Q: The target is a nuclear transport factor 2 family protein from Actinomycetota, possibly a single domain of it. Its sequence is: MTTITTAAPDVSSLVQGIEGRDGRAVAAWYAPDATLTVVDRNHPPSQPQVFTGTAQIAALLTDVCSREMTHEVRDLVVTPDRLAFTEHCTYADGTKVLCGTVATLSHGLITQQTALQVWDE

The starting binder is a 76-residue minibinder: SRYELTRRNFERLKRKVAKRDELSEGKAEALLYQVKGIASDMEQVGLPKSDLKEIERLIEIMKEALEEKREERRKQ

Where do the two meet?

A: The site is mostly loops and strands. The target's loops supply R41, N42, H43, P44, Q47, R67, E68, D93, D120 and E121, its strands supply Q49, Y91, T95, V97 and W119, and a helix adds D63. The binder has three helices. The first lies against the target's N42, P44 and Q47, the loop after it meets D93, and the second passes Y91, R67, W119 and H43.

All structures and outcomes here are model predictions, and experiments might show something different. Each mutant is compared with the template, meaning the best design so far.

Q: What happens with N9H, in the binder's first helix?

A: The mutant ranks far worse, and the template stays. The binder's N9 hydrogen-bonds to the backbone of target N42. With histidine there, no reliable binding arrangement emerges, so its contacts are unknown. A backbone partner sets tight limits on distance and angle, which a small amide may meet more easily than a bulkier ring.

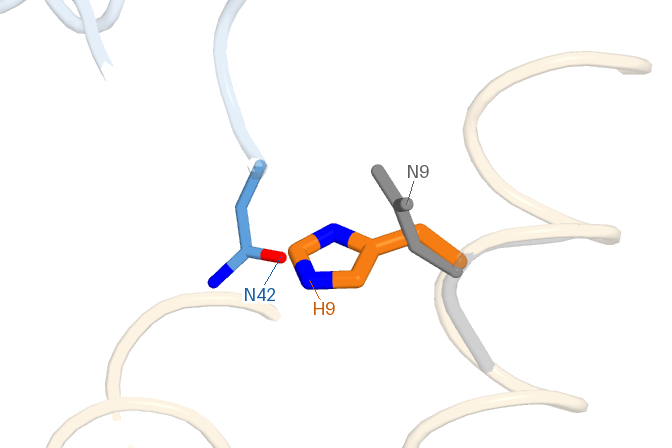
N9H laid onto the earlier design's pose near target N42, with the old side chain gray, the new one orange and target residues blue. The close-ups each come from a single predicted structure, whose polar contacts are dashed; a bond that most other predictions lack is treated as absent in the text.

Q: What about R2A in the first helix, with E29D and Y33H in the second?

A: The modelled interaction gets stronger, and this becomes the template. The binder's Y33 rests against target D63 and R67, whereas H33 hydrogen-bonds to both while still lying against R67. Histidine can donate and accept hydrogen bonds, which may suit these oppositely charged neighbors. The shorter D29 keeps E29's contact with target Y91 but gives up R67 and a hydrogen bond to the E68 backbone. A2 only grazes target Q47, where R2 makes fuller contact. H33 is a plausible source of the gain, but the mutations arrive together and none can take the credit.

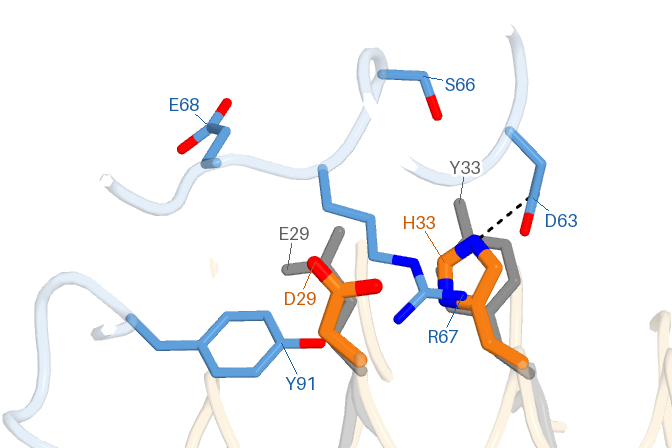
Y33H and E29D beside target D63, S66, R67, E68 and Y91.

Q: And K16R in the first helix, with Q34M in the second?

A: This pair is expected to reduce affinity, so it is dropped. The binder's R16 preserves the salt bridge from K16 to target E121, and no longer shows the close approach to the like-charged target R41. M34 stays against target W119 but loses Q34's hydrogen bond to N42. Glutamine can both lean on a ring and bond to a polar neighbor, while methionine is suited only to leaning. That may be the cost, though K16R could contribute.

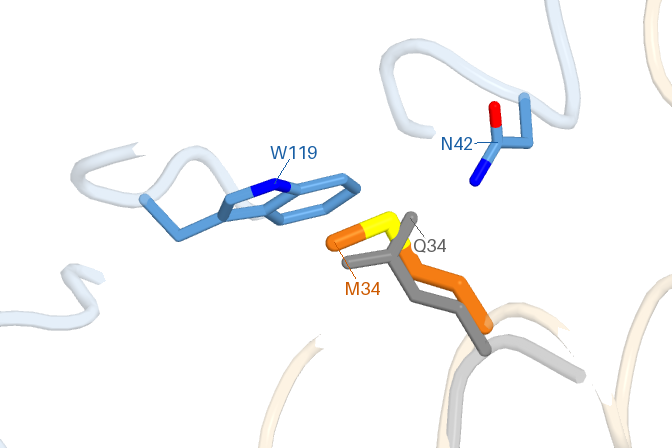
Q34M with target N42 and W119.

Q: How does R12S fare, in the first helix?

A: It ranks worse and is not kept. The binder's R12 hydrogen-bonds to target N42, despite sitting near the positive charge of target R41. Serine appears too short to reach and makes no lasting contact. The bond to N42 seems to be worth more than any relief from repulsion.

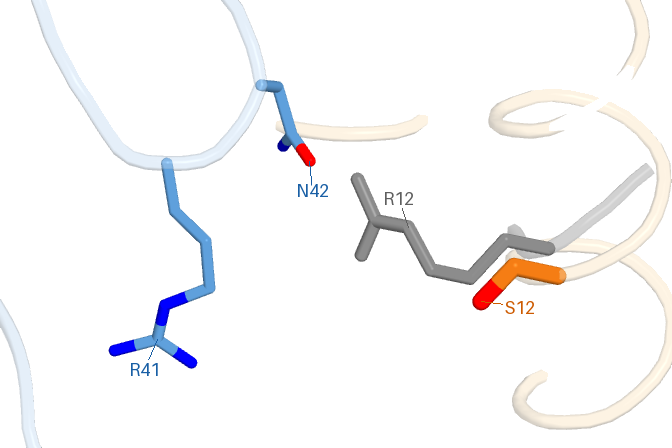
R12S near target R41 and N42.

Q: What does A30I do, in the second helix?

A: It is expected to enhance affinity greatly, and it joins the template. The binder's A30 touches only target Y91, but I30 reaches Y91, V97 and W119. These strand residues form a hydrophobic patch, and the larger, branched side chain probably fills space that a methyl group leaves empty. Nearby, the binder gains hydrogen bonds from its E25 backbone to target D93 and from D29 to target Y91, while H33 loses its bond to target R67. As the only mutation, A30I accounts for the improvement.

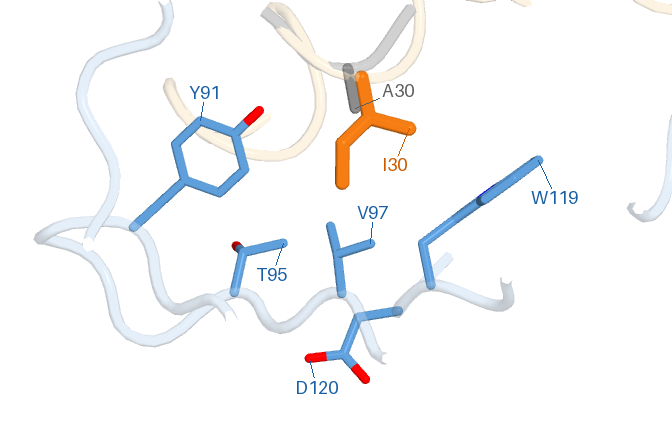
A30I among target Y91, T95, V97, W119 and D120.

Q: What about G37A and I38V, further along that helix?

A: The mutant ranks better, and both mutations are carried forward. The binder's G37 just brushes target Q49, and A37 brushes H43 as well. V38 sits against target N42, as I38 does. Such small differences don't really explain the gain. Alanine generally favors a helix more than glycine does, which may help, but neither mutation is seen alone.

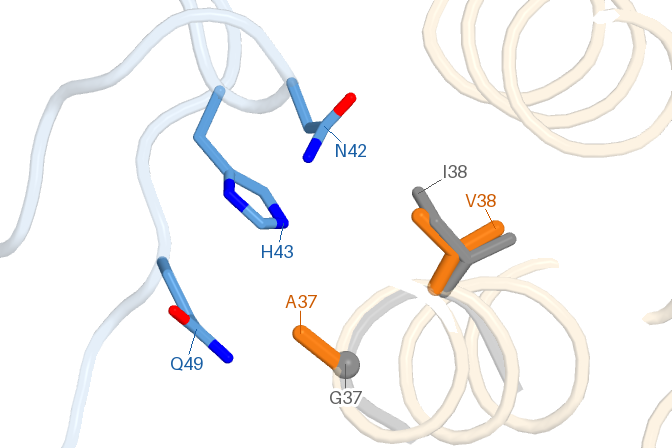
I38V and G37A near target N42, H43 and Q49.

Q: And S1N at the binder's N-terminus, with G26R at the start of the second helix?

A: The modelled interaction gets much weaker, so the template stands. No dependable placement on the target is found, leaving the new contacts unknown. In the template, S1 hardly meets target Q47, while G26 comes close enough for its backbone to hydrogen-bond to target D93. Arginine might look like a good partner for that aspartate, but there may be no room for its long side chain. G26R is the likelier cause, although S1N cannot be excluded.

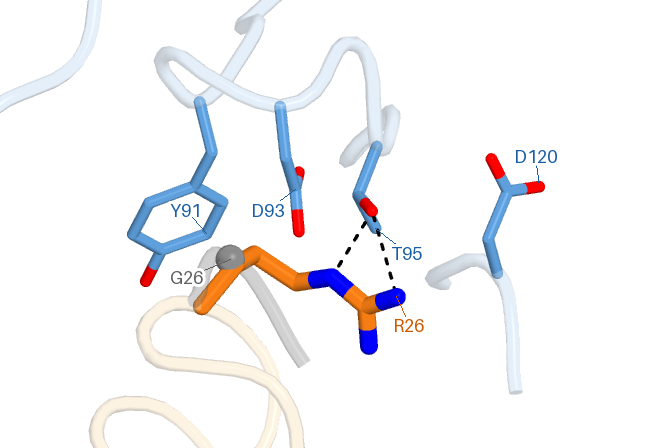
G26R with target Y91, D93, T95 and D120.

Q: What comes of K19R, S40Q and E72A, one in each helix?

A: The ranking is about the same, and they are not adopted. Binder positions 19 and 72 have no regular target contact before or after. Q40 reaches further than serine but only skims target Q49. A salt bridge between the binder's R70, in the third helix, and target E68 disappears without evident cost.

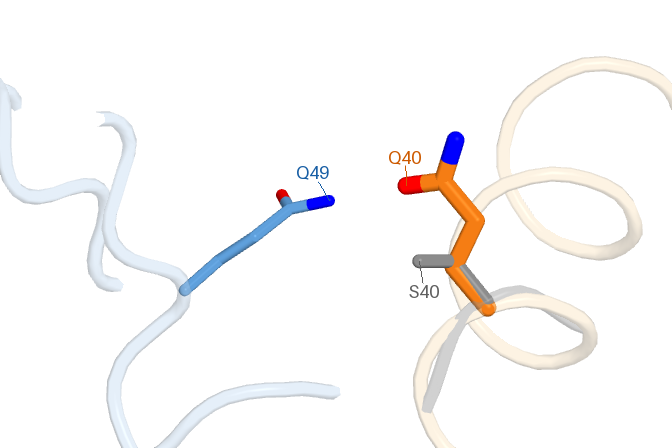
S40Q near target Q49.

Q: How about R7L in the first helix and K49E in the third?

A: Predicted affinity is essentially unchanged, and so is the template. Neither binder position engages the target with either side chain. That probably explains why removing one charge and reversing another matters so little.

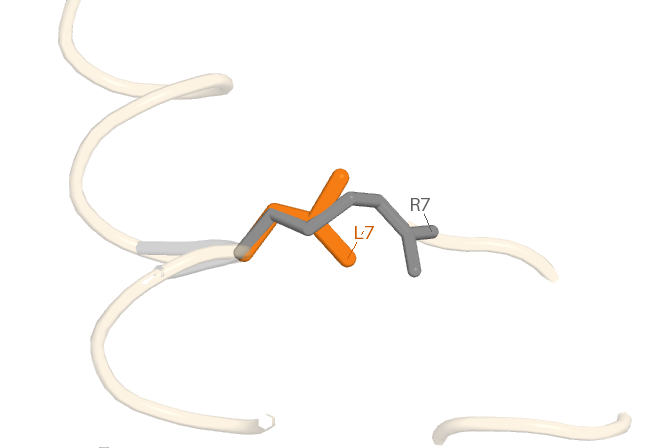
R7L, with no target residue close enough to be drawn.

Q: What happens with R12I, I30V and, in the loop between those helices, S24Q?

A: The mutant ranks worse and is set aside. The binder's I12, like serine earlier, loses the hydrogen bond to target N42. Q24 still touches target D93 but lacks the hydrogen bond that S24 makes. V30, one carbon smaller than isoleucine, keeps target Y91 and W119 but no longer reaches V97.

The surroundings shift too. Hydrogen bonds vanish between binder E25 and target D93, binder D29 and target Y91, and binder K27 and the target's E121 backbone, while K27 picks up contact with T95 and D120. Any of the mutations could contribute, and their shares cannot be separated.

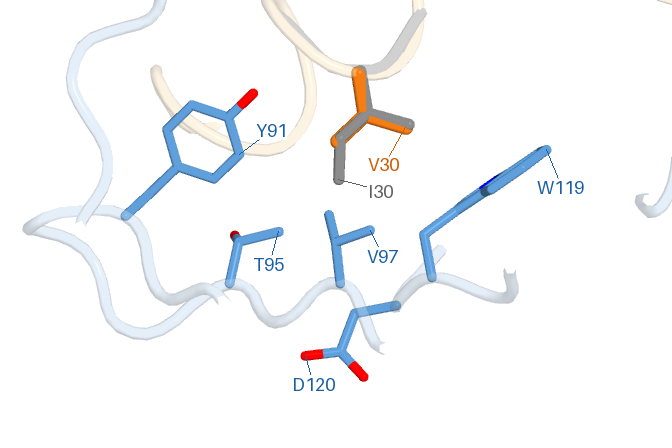
I30V among target Y91, T95, V97, W119 and D120.

Q: And D29A in the second helix, with R70S and R74S in the third?

A: The modelled interaction holds about steady, and the template is retained. The binder's A29 still touches target Y91 but cannot hydrogen-bond to it as D29 does. S70 loses the salt bridge to target E68, and S74 loses a glancing contact with it. The binder's R73 salt bridge to E68 and H33 hydrogen bond to target D63 also go. Offsetting this, binder E25 no longer sits close to the like-charged E68. These polar contacts may be worth little, or the losses and the relief may cancel.

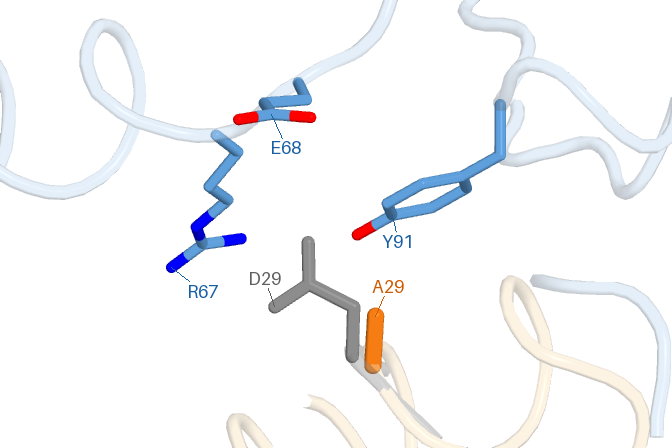
D29A beside target R67, E68 and Y91.

Q: What does V45A do, in the second helix?

A: It ranks about level with the template and is not kept. Neither valine nor alanine makes steady contact with the target here. The binder's A2 loses contact with target Q47, apparently without consequence.

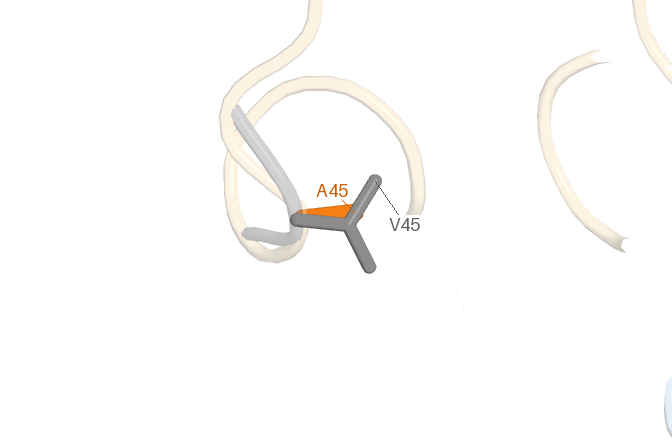
V45A, with no target residue near enough to be drawn.

Q: What if R7L and K49E come with S50A, in the third helix?

A: No real change in affinity is expected, so the template remains. Binder position 50, like 7 and 49, stays out of the interface with either residue.

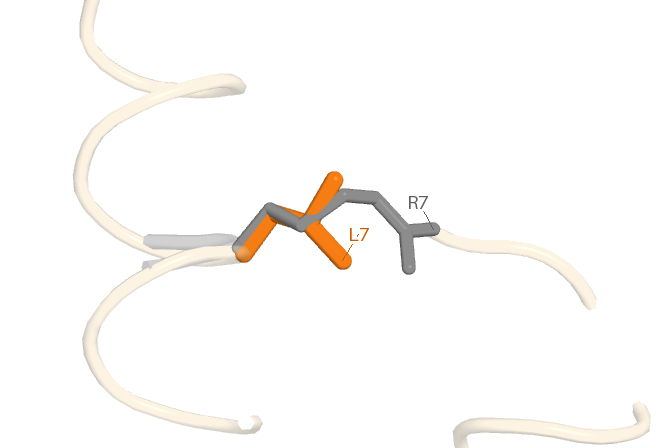
R7L, with no target residue in drawing range.

Q: And K75R, near the binder's C-terminus?

A: The ranking scarcely moves, and the mutation is left out. It swaps one positive side chain for another, and neither has a regular partner on the target.

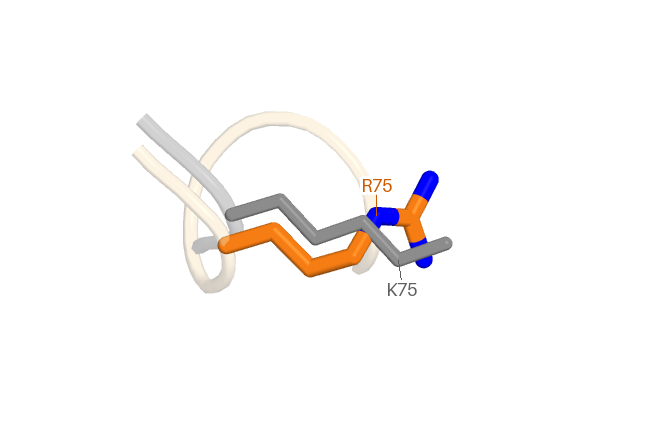
K75R, with no target residue close enough to be shown.

Q: How do A39H in the second helix and E64V in the third fare?

A: The modelled interaction is about as strong as before, and neither is adopted. Neither binder position holds a target contact, before or after. Position 39 adjoins V38, which does touch the target, but consecutive residues in a helix point in different directions.

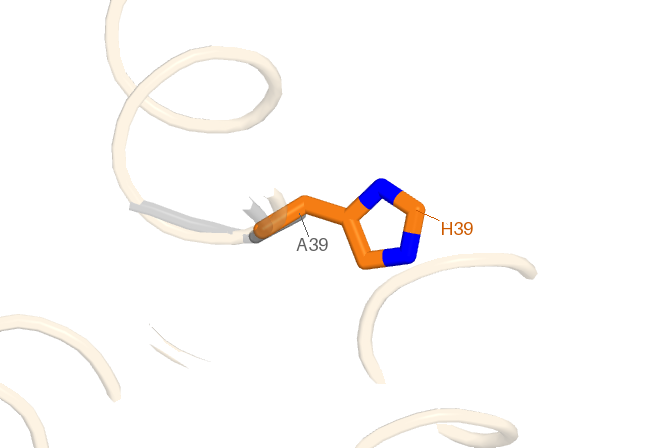
A39H, with no target residue near enough to be shown.

Q: What about L5R in the first helix, with K27G and D41E in the second?

A: Together they are expected to reduce affinity sharply, and the template stays. The binder's K27 lies along target E121 and hydrogen-bonds to its backbone, whereas G27 loses both interactions and only grazes T95. Glycine may also loosen the helix. The binder's R5 keeps L5's contacts with target P44 and Q47, though it puts a charge beside a nonpolar proline ring. Its E41 retains D41's hydrogen bond to target H43. K27G is the most visible loss, but it is not isolated.

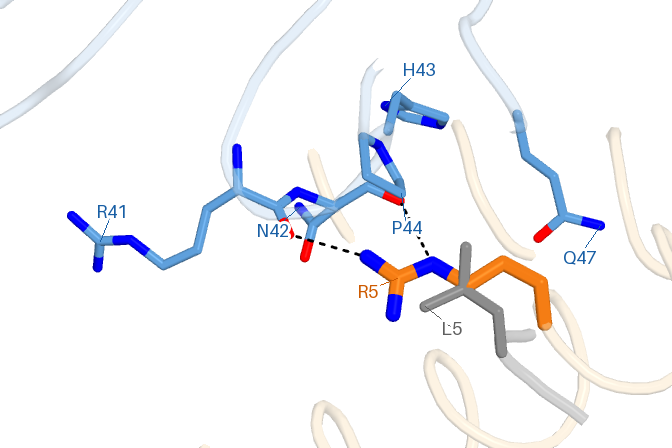
L5R near target R41, N42, H43, P44 and Q47.

Q: Which design is best overall?

A: The one carrying R2A, E29D, A30I, Y33H, G37A and I38V. It ranks far better than the start, and its interface is predicted with confidence. Its sequence is: SAYELTRRNFERLKRKVAKRDELSEGKADILLHQVKAVASDMEQVGLPKSDLKEIERLIEIMKEALEEKREERRKQ

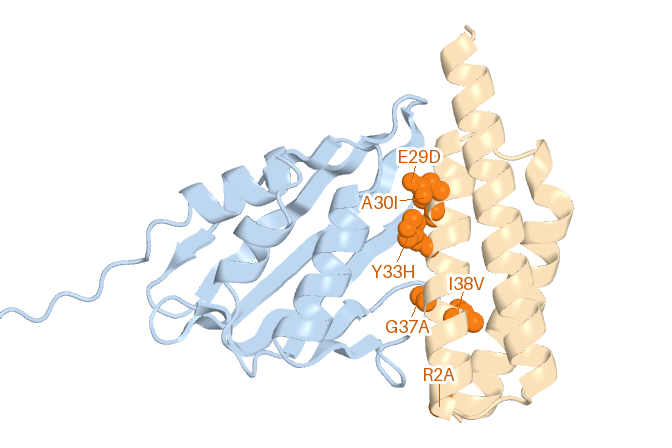
The whole final complex, with the target pale blue, the binder pale orange and the side chains that differ from the start as orange spheres.

Q: So what does this target want from a binder?

A: The predictions most clearly favor a hydrophobic side chain at binder position 30 that, like isoleucine, spans target Y91, V97 and W119. They also favor hydrogen-bonding partners around target N42: a compact asparagine at 9, a long arginine at 12 and, less certainly, glutamine at 34.

Evidence from combined mutations supports keeping S24 and G26 against target D93, K27 along target E121, histidine at 33 by target D63 and R67, and alanine and valine at 37 and 38. The binder's L5, K16 and D41 also contact the target, but their individual worth is unresolved.

The predictions argue against histidine at 9, alanine at 30 and residues at 12 that cannot bond to target N42. They probably also disfavor bulk at 26 and glycine at 27. Salt bridges from the third helix to target E68 look dispensable, and the changes tried away from the interface offer no predicted gain.